Engineer: The target is a DUF4351 domain-containing protein from Chromatiaceae, possibly just one domain of it: MATGFAARFTEQGRQQGETHLVLRLLNRRVGSVPDAYRQRIESLPVDQIETLGEDLLDFTGPADLEAWLARH

The starting design is a 91-residue minibinder: DDEEEEEELSEEEREEEMAEIAFGFELIAKIFDRRLSKSGKSPEEVLEQFADILEAMIELAIEKGLTEQFEEIIIILRFILKFIKERRRRR

In silico complex, binder last:
């Protein structure tokens, strides 16, 4: 019981931490992220957040983020 | 404007913010490994793509007030950033 509860908090912390970094990186790469897209990104599972973190290295503008979100 | 904010984070909040930064470092390592595996480039060439990420991590630690907790790794990151910038000037 306690172990499952603690594991859930750790996973939530990972999701939050990786999302925060990805959003910061997106702001550097494509500028301000619209709130609707931010909310979608904040809801992504960790594996998709990590995929976005890798893919954003090739982004050159907001259209790339929009296309990425359409595929995911 | 030279105001020092007195930030007295609870122990719980500070631990959460430290964990957040640690997860960011894990993400960086994963992204680096994935990019290195896919690109066929040398590690140094892949590392050049990470200047933004490393700067963002330093900024995040500063914003959270956690530079002392991550002092050694921030020193390493600044050294790596200097290496990246030096390599770019040579090209």

Where do they meet?

Analyst: Two binder helices lie across a helical face of the target. The target's L21, L25 and L57 form a hydrophobic center, with R24, R28 and R29 on one side and the acidic E50, E54 and D58 on the other. Each effect I describe rests on a model's assessment of the interface, so structures and outcomes alike are computed, not measured.

Engineer: Each design mutates the baseline, the best binder so far. With R35G+E59R, would binding suffer?

Analyst: Yes, predicted binding suffers badly, and no reliable pose emerges. In the baseline, R35 on helix 1 pairs with the target's D58, touches L57 and hydrogen-bonds to the E54 backbone. E59 on helix 2 pairs with the target's R24 and R28. Glycine removes a side chain and can loosen a helix, while arginine reverses a charge. Either could be responsible.

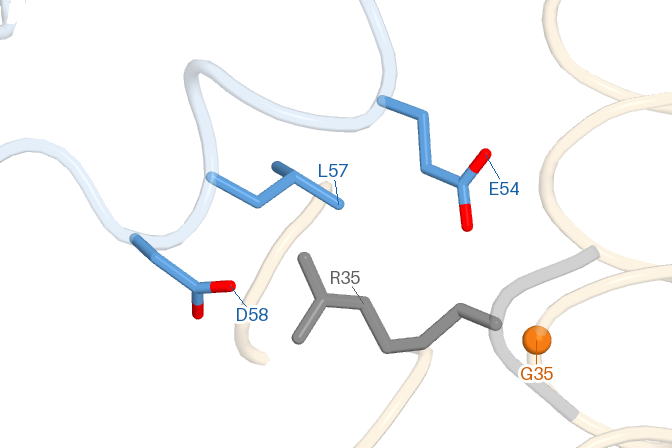
R35G, overlaid on the earlier pose near the target's E54, L57 and D58, with the old side chain gray, the new residue orange and target residues blue. Here and below, any dashes link polar atoms that lie close in one sampled model; some don't hold up in repeat predictions, and the text doesn't count them.

Engineer: Does I53A give better affinity than the baseline?

Analyst: Yes, better predicted affinity, so it becomes the baseline. Isoleucine on helix 2 touches the target's L25 and L57, and alanine keeps only L25. The contacts don't explain the gain, though alanine suits helices better than a beta-branched residue does.

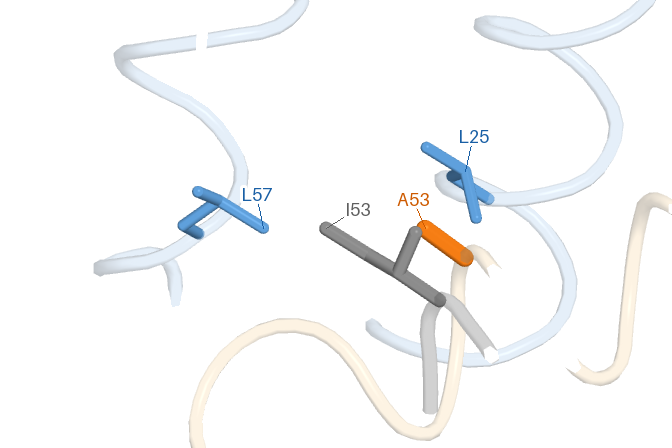
I53A beside the target's L25 and L57.

Engineer: Is E16Q+A56V deleterious to binding?

Analyst: No, it is predicted to be advantageous, and both mutations carry forward. A56 on helix 2 touches only the target's R24, whereas valine also reaches L21, L25 and R28, plausibly filling spare room. On helix 1, E16 has no steady partner, but glutamine hydrogen-bonds to the target's Q16. I can't divide the credit.

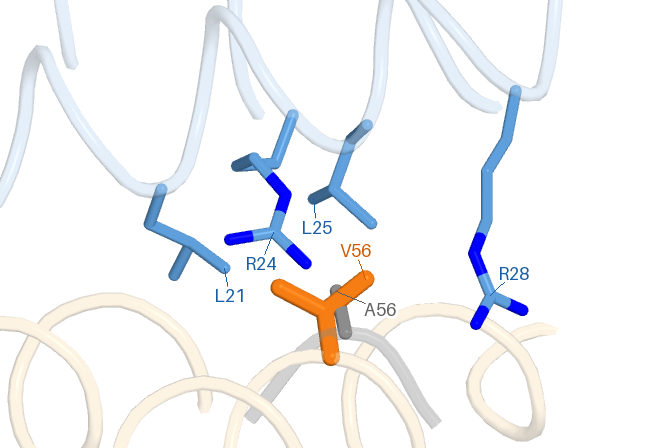
A56V among the target's L21, R24, L25 and R28.

Engineer: Would binding suffer with L60F?

Analyst: Yes, in the prediction it would. Both side chains rest against the target's H20 and R24, so the ring finds no new partner, and the binder's neighboring E59 loses its salt bridge to R24. The extra bulk may disturb that arginine.

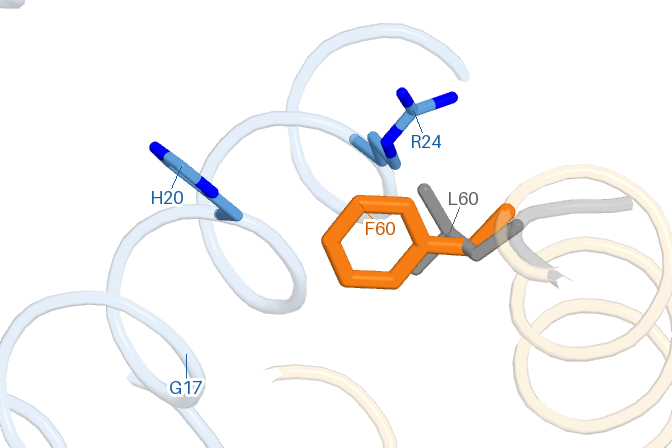
L60F near the target's G17, H20 and R24.

Engineer: Does K30M improve on the baseline's affinity?

Analyst: No, computed affinity is about equal, and the baseline stays. K30 on helix 1 pairs with the target's E50 but also sits near its positive R14. Methionine still touches E50 while giving up both attraction and repulsion, which may cancel. The binder's R34 also loses its bridge to E50.

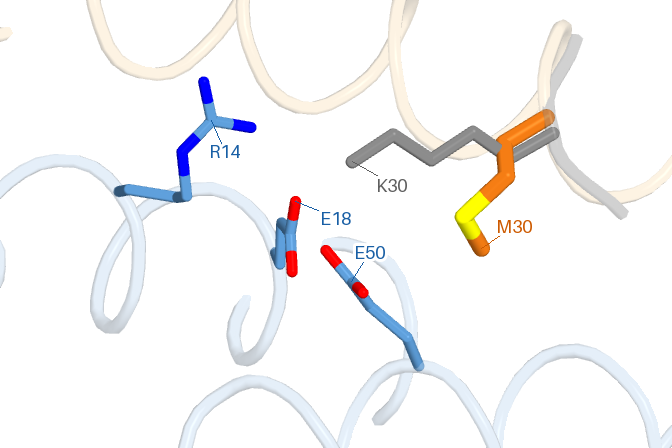
K30M with the target's R14, E18 and E50.

Engineer: Is L27K+D52Y deleterious?

Analyst: Yes, severely so in the model. L27 on helix 1 nestles against the target's E18, L21 and E50. Lysine bridges to both glutamates, but leaves L21 and approaches the positive R14. On helix 2, Y52 trades a salt bridge with the target's R28 for broad packing, including L25 and L57. Several helix 1 contacts also vanish, so the new interactions may come at the cost of overall fit.

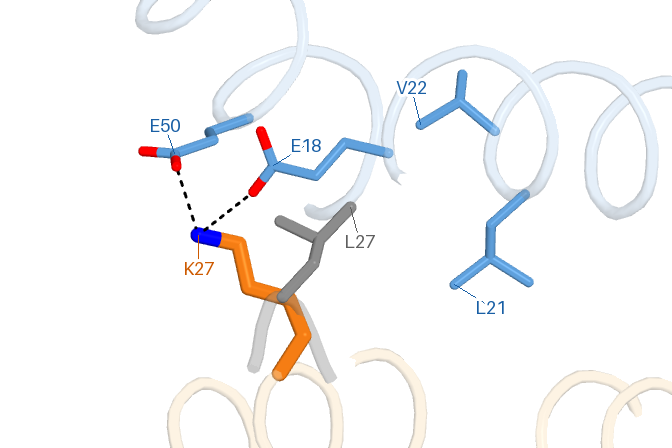
L27K among the target's E18, L21, V22 and E50.

Engineer: If we made L60R+E63R, would binding suffer?

Analyst: No, it is expected to hold steady, so neither mutation is kept. R60 stops touching the target's R24 but hydrogen-bonds to H20. R63 turns a salt bridge with R24 into a like-charge encounter. The hydrogen bond may compensate, or this end of helix 2 may simply tolerate charge changes.

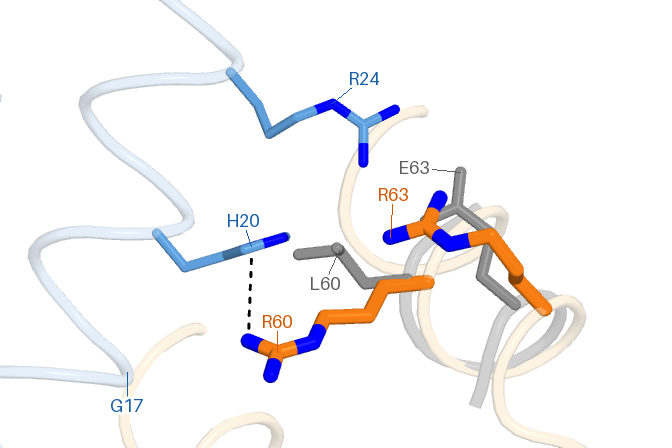
L60R+E63R near the target's G17, H20 and R24.

Engineer: Does E20Q+A53Y give better affinity?

Analyst: Yes, modelled affinity rises, and this is the new baseline. Y53 keeps the target's L25, regains L57 and hydrogen-bonds to the backbone at G53 and L57. So the position can take a large side chain, and tyrosine offers both a packing surface and a hydroxyl. Q20 turns a simple contact with the target's Q16 into a hydrogen bond. The binder's D52 also switches its salt bridge from R28 to R29. Either mutation could drive the gain.

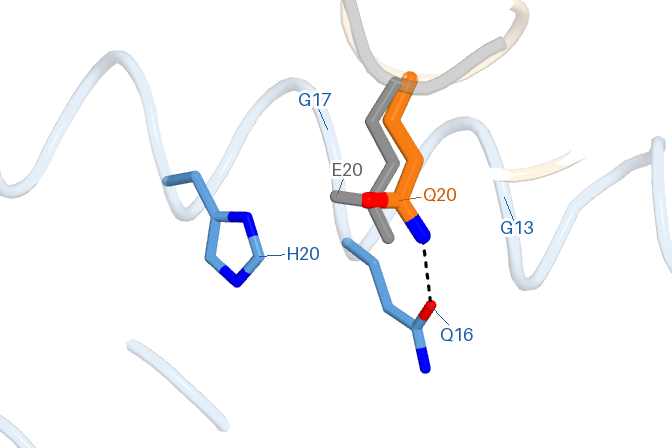
E20Q with the target's G13, Q16, G17 and H20.

Engineer: Is F23Q+R35I deleterious?

Analyst: Yes, the predicted loss is large. F23 on helix 1 covers the target's G13 and R14, where glycine leaves room for a ring near the backbone. Glutamine keeps R14 but shifts from G13 to G17, and the binder's E26 loses its bridge to R14. I35 still touches the target's L57 but cannot pair with D58. Both changes plausibly hurt.

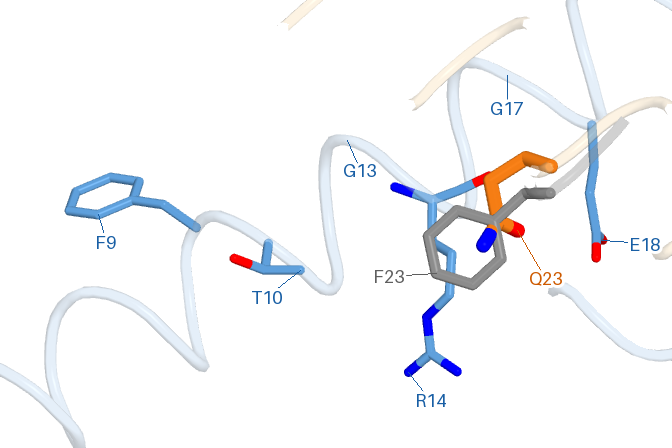
F23Q beside the target's F9, T10, G13, R14, G17 and E18.

Engineer: Would F50R+E63P make binding suffer?

Analyst: Yes, predicted binding falls sharply, with no trustworthy pose to inspect. Arginine puts a charge where the binder's F50 lies against the target's hydrophobic L57. Proline removes E63's bridge to the target's R24 and may distort helix 2. Their effects can't be separated.

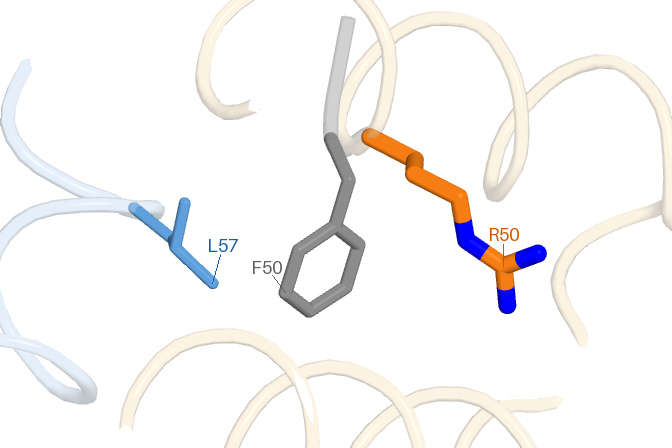
F50R by the target's L57.

Engineer: Does E15R+I31L beat the baseline's affinity?

Analyst: No, predicted affinity is about the same, so both are dropped. Neither glutamate nor arginine at binder position 15 finds a steady partner. L31 keeps the target's G53 and E54 but loses L57, and the binder's L27 slips off L21. This swap between similar hydrophobic residues appears tolerated.

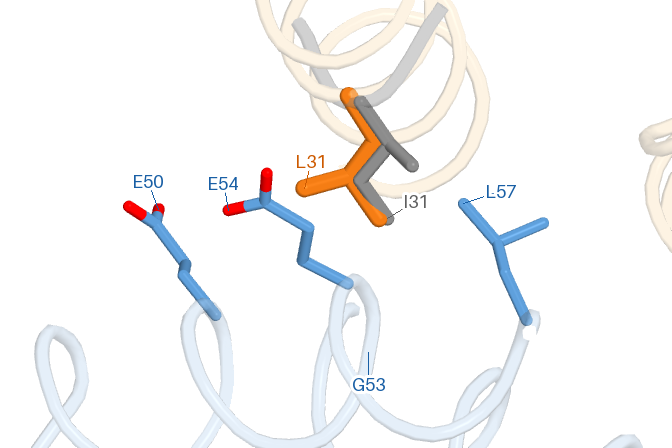
I31L near the target's E50, G53, E54 and L57.

Engineer: Is L9I+I28K deleterious?

Analyst: Yes, according to the prediction. Binder position 9 is in a loop and makes no lasting target contact either way. I28 on helix 1 touches the target's L21, and lysine loses that contact. The binder's L27 also leaves L21, while Y53 picks it up but loses its hydrogen bond to the L57 backbone. A charge beside the hydrophobic center is the likelier cause.

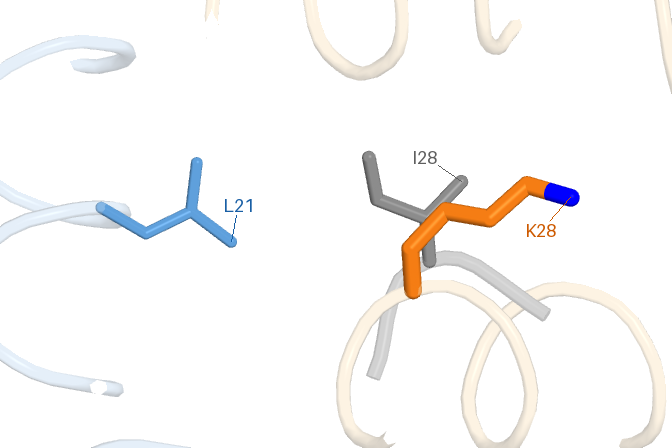
I28K beside the target's L21.

Engineer: With Q16E+K38R, would binding suffer?

Analyst: No, it should hold steady in the model, leaving the baseline unchanged. The binder's Q16 now only grazes the target's R8, and glutamate rests against F9 instead. R38 preserves lysine's salt bridge with the target's E54, so either positive side chain seems adequate.

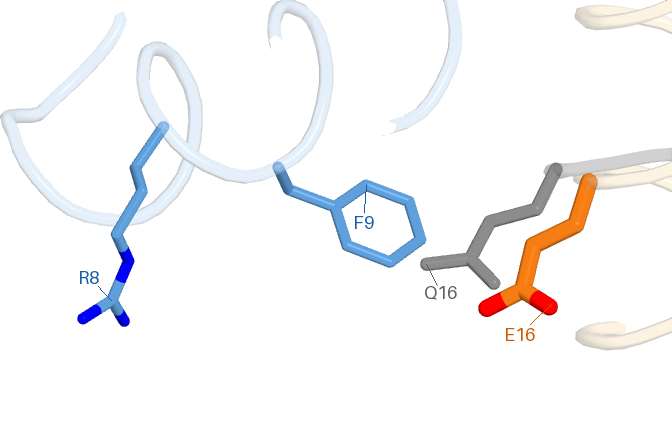
Q16E near the target's R8 and F9.

Engineer: Does R34K+R35N give better affinity?

Analyst: No, poorer predicted affinity. K34 retains both the packing and the salt bridge with the target's E54. N35 still touches L57 but, being short and neutral, loses the bridge to D58, and the binder's L27 leaves L21. All three designs replacing R35 fare worse, which suggests it matters, although each carries a second mutation.

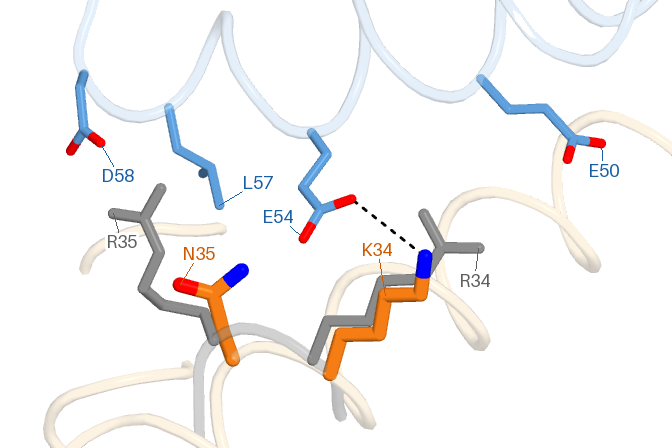
R34K+R35N with the target's E50, E54, L57 and D58.

Engineer: Is L27V+E63W deleterious?

Analyst: Yes, it is computed to weaken binding. The shorter V27 keeps the target's E18 and E50 but misses L21. W63 only brushes the target's R24, whose salt bridges to binder positions 59 and 63 both disappear. Like L27K, this hints that reaching L21 matters, though neither design isolates it.

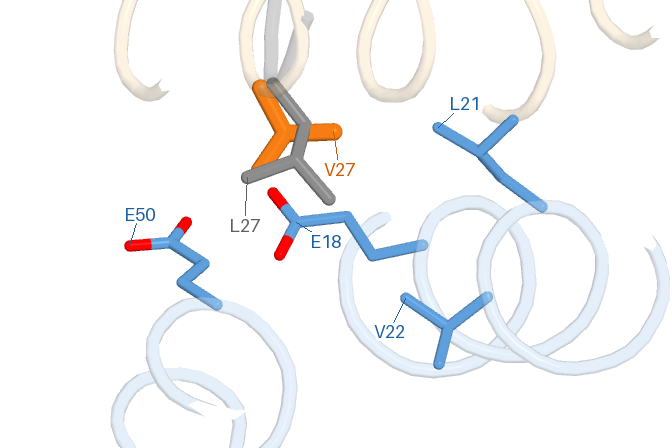
L27V among the target's E18, L21, V22 and E50.

Engineer: Would binding suffer with E15M+A19I?

Analyst: No, predicted binding improves, and both join the baseline. E15 has no steady partner, and A19 hardly reaches the target's F9. Now M15 and I19 both lie against that ring, with I19 also covering G13 as the binder's F23 leaves it. The binder's E12 meets F9 too, and its Q16 hydrogen-bonds to the backbone at F9 and G13. Together the mutations probably bury more hydrophobic surface, extending the interface along helix 1.

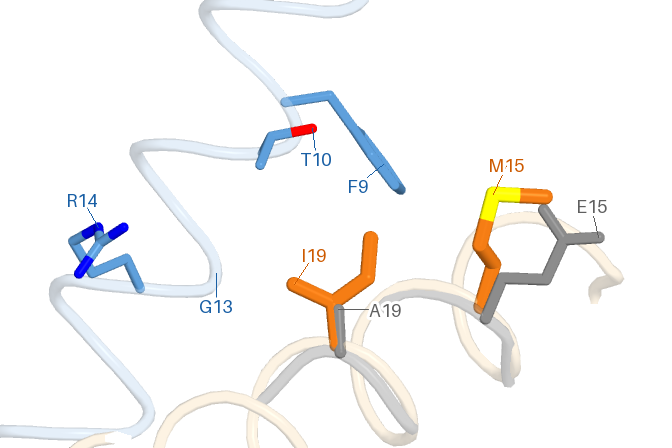
E15M+A19I with the target's F9, T10, G13 and R14.

Engineer: Does I31L+E59K give better affinity?

Analyst: No, expected affinity is about equal, so the baseline stands. L31 again loses the target's L57. K59 gives up bridges to the target's R24 and R28 and sits near R28's like charge, while the binder's R34 gains a bridge to E50. Tolerance of lysine here suggests that R35G contributes more than E59R to their joint loss, though the backgrounds differ.

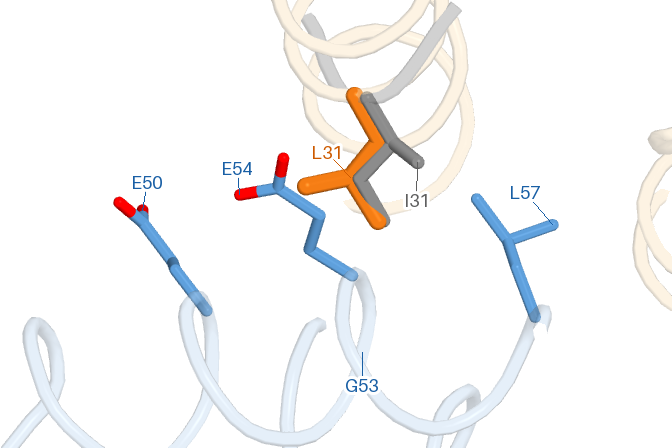
I31L alongside the target's E50, G53, E54 and L57.

Engineer: Which design is best overall?

Analyst: The one carrying E15M+E16Q+A19I+E20Q+I53Y+A56V. It is predicted to bind far better than the start, with a confidently modelled interface. Its sequence is: DDEEEEEELSEEERMQEMIQIAFGFELIAKIFDRRLSKSGKSPEEVLEQFADYLEVMIELAIEKGLTEQFEEIIIILRFILKFIKERRRRR

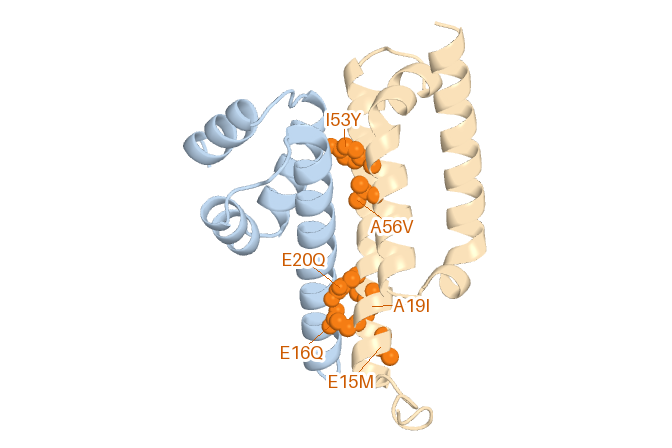
The final complex, with the target pale blue, the binder pale orange and side chains that differ from the start as orange spheres.

Engineer: What does this target want from a binder?

Analyst: The predictions favor hydrophobic cover for the target's L21, L25 and L57, supplied by the binder's L27, I28, F50, Y53, V56 and M57, with isoleucine or leucine at 31. They also favor nonpolar side chains at binder positions 15 and 19 around the target's F9, phenylalanine at 23, and glutamine at 20 for a hydrogen bond.

Among the binder's charges, R35 facing the target's D58 looks most valuable, while 34 and 38 appear to accept lysine or arginine. Binder glutamates at 59 and 63 complement the target's arginines, but each can be reversed in some context without predicted loss.

The predictions discourage charges at binder positions 27, 28 and 50, shortening L27, replacing R35, phenylalanine at 60, and glycine or proline within the contact helices. Most of that evidence comes from paired mutations, so individual contributions remain inferences.